Researcher: The target is the SH2 domain of mouse proto-oncogene Vav.

Target sequence: WYAGPMERAGAEGILTNRSDGTYLVRQRVKDTAEFAISIKYNVEVKHIKIMTSEGLYRITEKKAFRGLLELVEFYQQNSLKDCFKSLDTTLQFPY

Starting nanobody, numbered sequentially along the chain: QVQLVESGGGLVQPGGSLRLSCVASGFDTDFIYPSYTGWFRQAPGKEREGLSRIGQYDPSDTSYSDSVKGRFTISRDNAKNTVYLQMNSLKPEDTAVYYCAREDFGGSRGGAEIYWGQGTQVTVSS

Modeller: All structures and binding effects here come from computed models of the complex, not from measurements.

Researcher: What does D30Y+G106R do, in the binder's CDR1 and CDR3?

Modeller: It is predicted to weaken binding, so the starting sequence remains the working design. Neither version docks reliably, leaving no contacts to explain why.

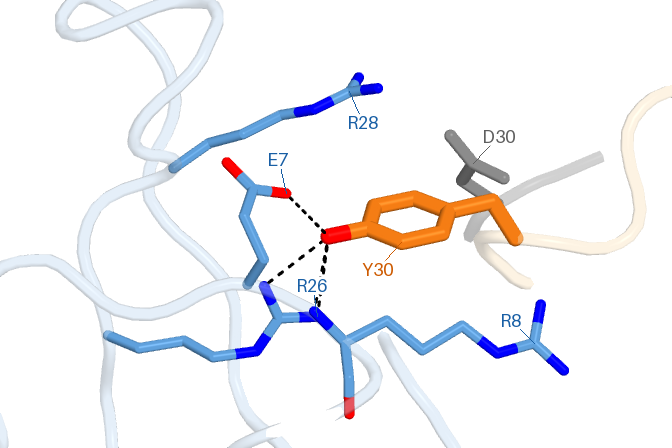
Binder mutation D30Y, old side chain gray and new orange, with target Glu7, Arg8, Arg26 and Arg28 in blue. Each close-up shows one of several predicted models, with close polar atoms joined by dashes; the text goes by what most predictions agree on, which may be fewer bonds.

Researcher: And D61E, in CDR2?

Modeller: Predicted binding is about the same, and the mutation is not kept. The longer side chain retains the negative charge, and the binder's placement stays uncertain.

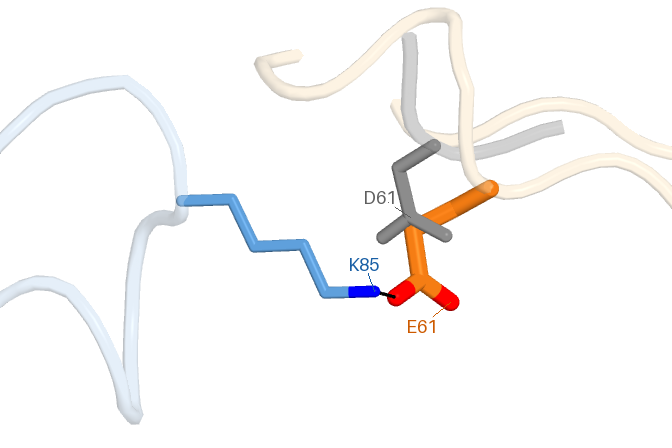
D61E with target Lys85.

Researcher: What about F105I, in CDR3?

Modeller: Predicted affinity falls, so Phe105 stays. An aromatic ring gives way to a smaller, branched side chain, but without a dependable complex the cause is unclear.

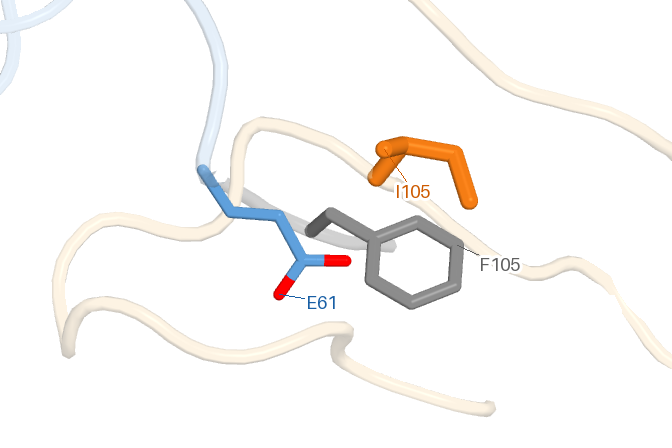
F105I with target Glu61.

Researcher: How does F31E+D61Y fare?

Modeller: Predicted binding is far stronger, and this becomes the working design. The binder now has a defined position. Its Glu31, in CDR1, forms salt bridges with target Arg26 and Arg28 and lies against Ala36, His47, Ile48 and Lys49. Binder Tyr61 hydrogen-bonds to the backbone of target Asp82 and rests on Lys85. A carboxylate plausibly suits those arginines better than phenylalanine does, though this step cannot separate the mutations.

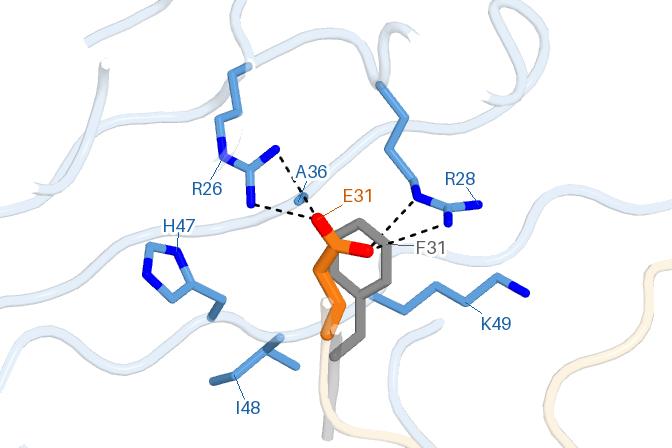
F31E with target Arg26, Arg28, Ala36, His47, Ile48 and Lys49.

Researcher: What happens with G110W, in CDR3?

Modeller: It is predicted to be advantageous and is carried forward. Gly110 only grazes target Ser53 and Arg58, whereas tryptophan covers them along with Glu54, Glu61, Lys62 and Ala64. Its broad ring can lie on the hydrocarbon portions of charged side chains, which probably outweighs a lost contact between binder Pro34 and target Met51.

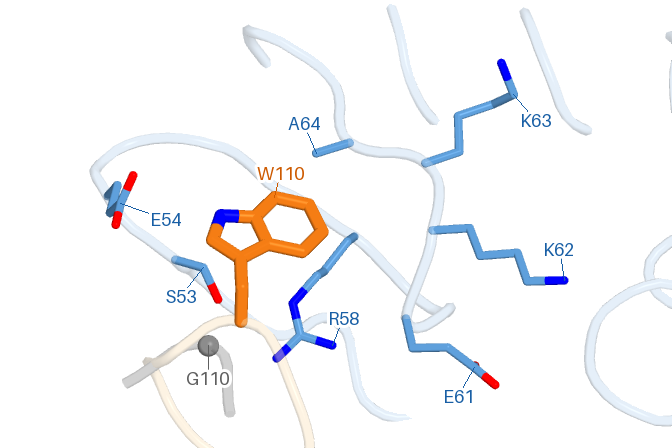
G110W with target Ser53, Glu54, Arg58, Glu61, Lys62 and Ala64.

Researcher: And Y61Q?

Modeller: It is predicted to be tolerated, with no clear gain, so Tyr61 stays. Glutamine gives up tyrosine's contact with target Lys85, while binder Asp28 gains a salt bridge to target Lys30. The ring seems dispensable, which suggests, without proving it, that Glu31 matters more in the earlier pair.

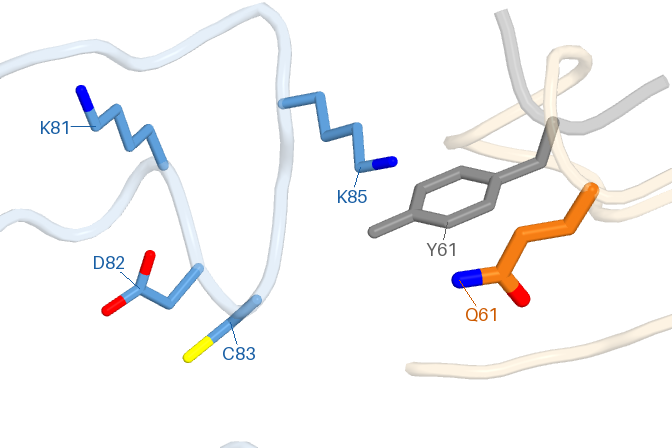
Y61Q with target Lys81, Asp82, Cys83 and Lys85.

Researcher: What does Y61F+F105D give?

Modeller: It is predicted to destabilize the complex greatly and is dropped. In the working design, binder Tyr61 touches target Lys85, while binder Phe105 lies against target Glu61 and hydrogen-bonds through its backbone to Arg58. The variant has no reliable placement. Since position 61 tolerates glutamine, the likelier cause is putting aspartate beside the target's glutamate.

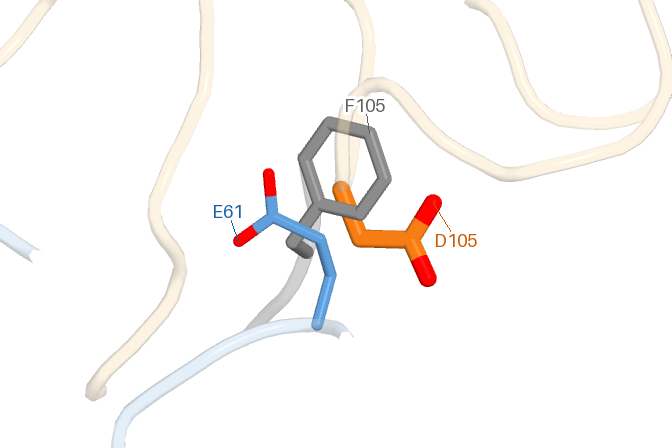
F105D, laid onto the earlier design's pose, with target Glu61.

Researcher: And F105E+G107R?

Modeller: Predicted affinity falls sharply, and neither mutation is kept. Binder Phe105 and Gly107 make backbone hydrogen bonds to target Arg58, but the variant no longer docks convincingly. Either an acid near target Glu61 or a bulky positive group near target Arg58 could be responsible.

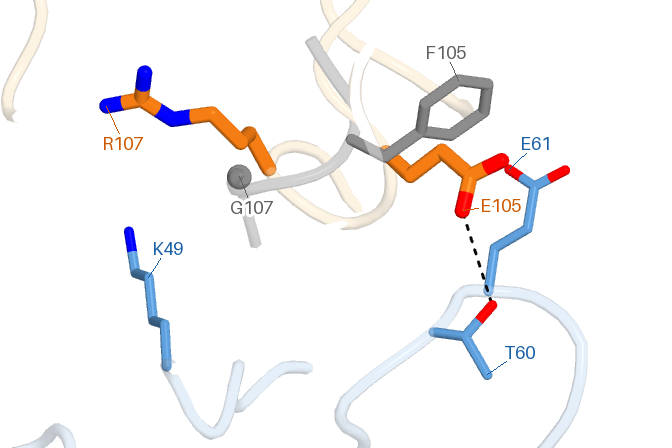
F105E+G107R with target Lys49, Thr60 and Glu61.

Researcher: How about I32M+A112G, in CDR1 and CDR3?

Modeller: Predicted affinity rises, and both enter the working design. Like isoleucine, binder Met32 pairs backbone to backbone with target His47 and Lys49. Its side chain still meets target Phe84 but trades Ile48 for Leu87, perhaps because it is longer and more flexible. Position 112 makes no lasting contact before or after. Elsewhere, binder Asp28 gains a salt bridge to target Lys30, binder Tyr36 meets target Glu61, and binder Tyr57 replaces Asp58 in bonding to the backbone of target Lys85. Neither mutation can take sole credit.

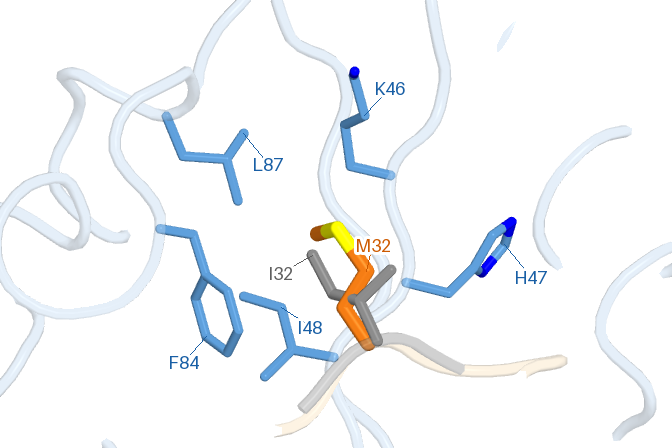
I32M with target His47, Ile48, Phe84 and Leu87.

Researcher: What comes of M32N+G107H?

Modeller: This step is predicted to be severely damaging and is set aside. The backbone hydrogen bonds survive at both positions, but binder Asn32 loses target Leu87, despite adding a bond to the His47 backbone. Binder Tyr57 and Trp110 also lose their hydrogen bonds to target Lys85 and Glu54, respectively. Asparagine may be too polar for the hydrophobic patch, or histidine may shift CDR3.

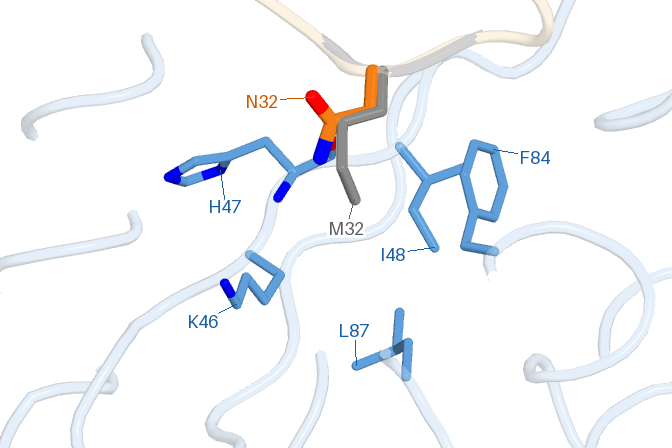
M32N with target His47, Ile48, Phe84 and Leu87.

Researcher: And W110A?

Modeller: Predicted binding is weaker, so Trp110 stays. The tryptophan spreads over target Ser53, Glu54, Leu56, Arg58 and Ala64 and hydrogen-bonds to Glu54, whereas alanine merely brushes Ser53. Together with the glycine comparison, this suggests that the surface rewards a large side chain.

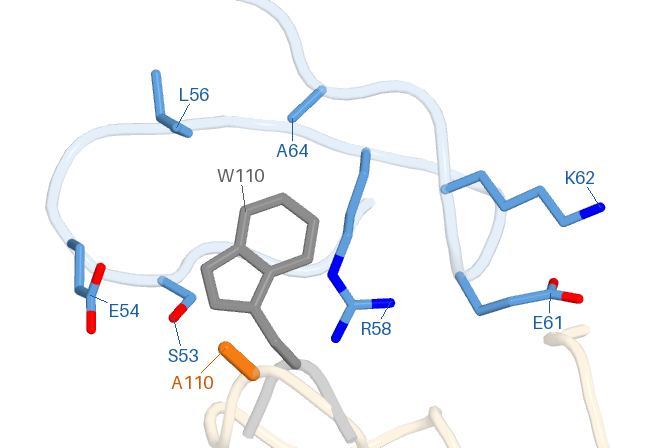
W110A with target Ser53, Glu54, Leu56, Arg58 and Ala64.

Researcher: What does E31I+M32I do?

Modeller: It is predicted to weaken binding and is not adopted. Binder Ile31 fits against the same target residues as glutamate but cannot form the salt bridges to Arg26 and Arg28. Binder Ile32 keeps the backbone pairing and touches target Lys46, His47, Ile48 and Phe84, but not Leu87. The lost charge is a plausible cause, though the reversion at 32 may contribute.

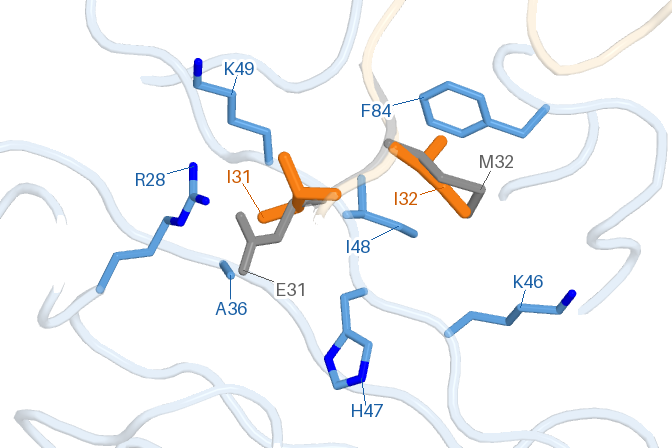
E31I+M32I with target Arg28, Ala36, His47, Ile48, Lys49 and Phe84.

Researcher: What about D30N+W110A?

Modeller: Predicted affinity falls steeply, leaving the working design unchanged. Alanine again gives up most of tryptophan's contacts, and binder Gly107 and Ser108 lose their backbone bonds to target Arg58 and Ser53. The fall exceeds that for W110A alone, so D30N appears to add a cost. Its own contacts do not explain this, since either residue bonds through its backbone to target Arg8.

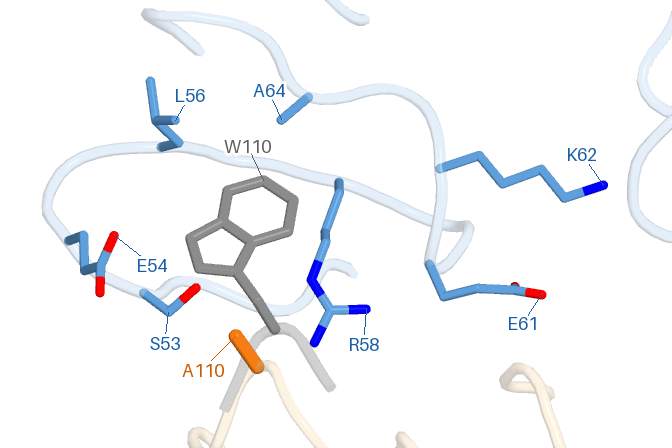
W110A with target Ser53, Glu54, Leu56, Arg58 and Ala64.

Researcher: And P34E+G106R?

Modeller: The pair is predicted to be very damaging and is discarded. Binder Pro34, in CDR1, sits against target Ile59 and Thr60, and the backbone of binder Gly106 bonds to target Lys49. The variant cannot be placed with confidence. Proline's rigidity and glycine's flexibility may both help shape these loops, and arginine could repel that lysine.

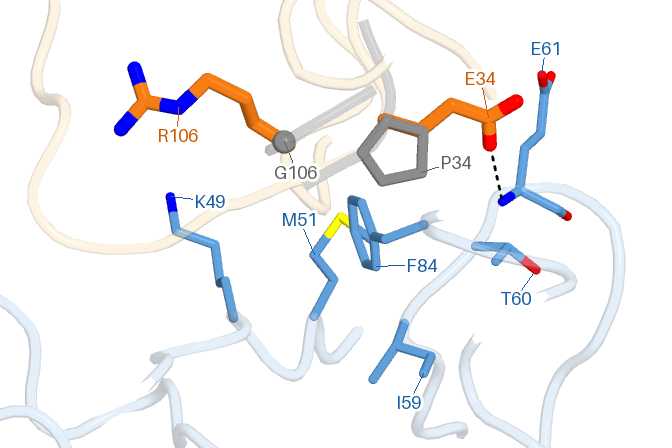
P34E+G106R with target Lys49, Met51, Ile59, Thr60 and Glu61.

Researcher: How does P34R fare?

Modeller: Predicted binding is much weaker, so Pro34 stays. Arginine leaves target Ile59 and Thr60 for a salt bridge with Glu61 and a hydrogen bond to the Cys83 backbone. Meanwhile, binder Met32 loses target Leu87, binder Tyr33 loses target Met51, and binder Tyr36 loses its hydrogen bond to target Glu61. The new interactions apparently cannot repay the disturbance to CDR1.

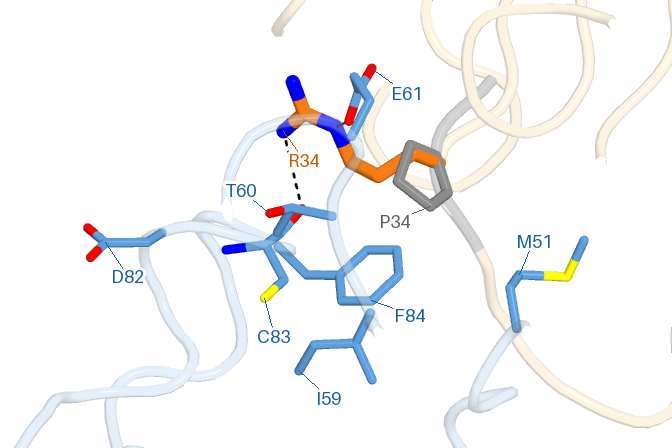
P34R with target Met51, Ile59, Thr60, Glu61 and Cys83.

Researcher: What happens with D58N+F105M?

Modeller: It is predicted to destabilize the complex substantially and is not kept. Binder Asn58, in CDR2, still touches target Lys85 and adds a bond to the Asp82 backbone. Binder Met105, however, only skims target Met51, Arg58 and Glu61, without phenylalanine's backbone bond to Arg58. Binder Gly107 and Trp110 also lose their bonds to target Arg58 and Glu54. That suggests a loosened CDR3, although neither mutation is isolated.

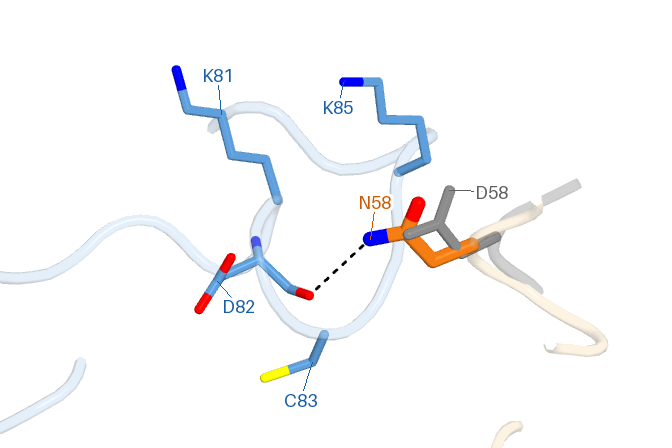
D58N with target Lys81, Asp82, Cys83 and Lys85.

Researcher: Which design is best overall?

Modeller: The one carrying F31E+I32M+D61Y+G110W+A112G. It has a confidently modelled interface and far stronger predicted binding than the start.

Final sequence: QVQLVESGGGLVQPGGSLRLSCVASGFDTDEMYPSYTGWFRQAPGKEREGLSRIGQYDPSYTSYSDSVKGRFTISRDNAKNTVYLQMNSLKPEDTAVYYCAREDFGGSRWGGEIYWGQGTQVTVSS

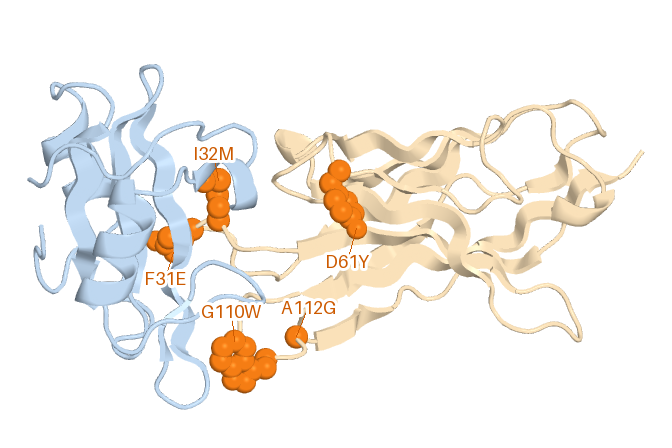
The whole final complex, target pale blue and binder pale orange, with side chains that differ from the start as orange spheres.

Researcher: What does this target want from a binder?

Modeller: In CDR1, the predictions favor glutamate at 31 facing target Arg26 and Arg28, and a hydrophobic residue such as methionine at 32, reaching target Phe84 and Leu87 while its backbone pairs with the His47 to Lys49 strand. Both preferences are inferred from paired mutations. Proline is favored at 34.

In CDR3, they favor a large aromatic at 110 and phenylalanine at 105, with glycines retained at 106 and 107, where the loop's backbone bonds to target Lys49 and Arg58. Binder position 61 is more permissive, accepting tyrosine or glutamine.

They argue against shrinking 110 or putting a long charged residue at 34 and, less directly, against acids at 105, bulk at 106 or 107, asparagine at 32 and removing the charge at 30 or 31. An added salt bridge or hydrogen bond seems to be worth little here if neighboring loop contacts are lost.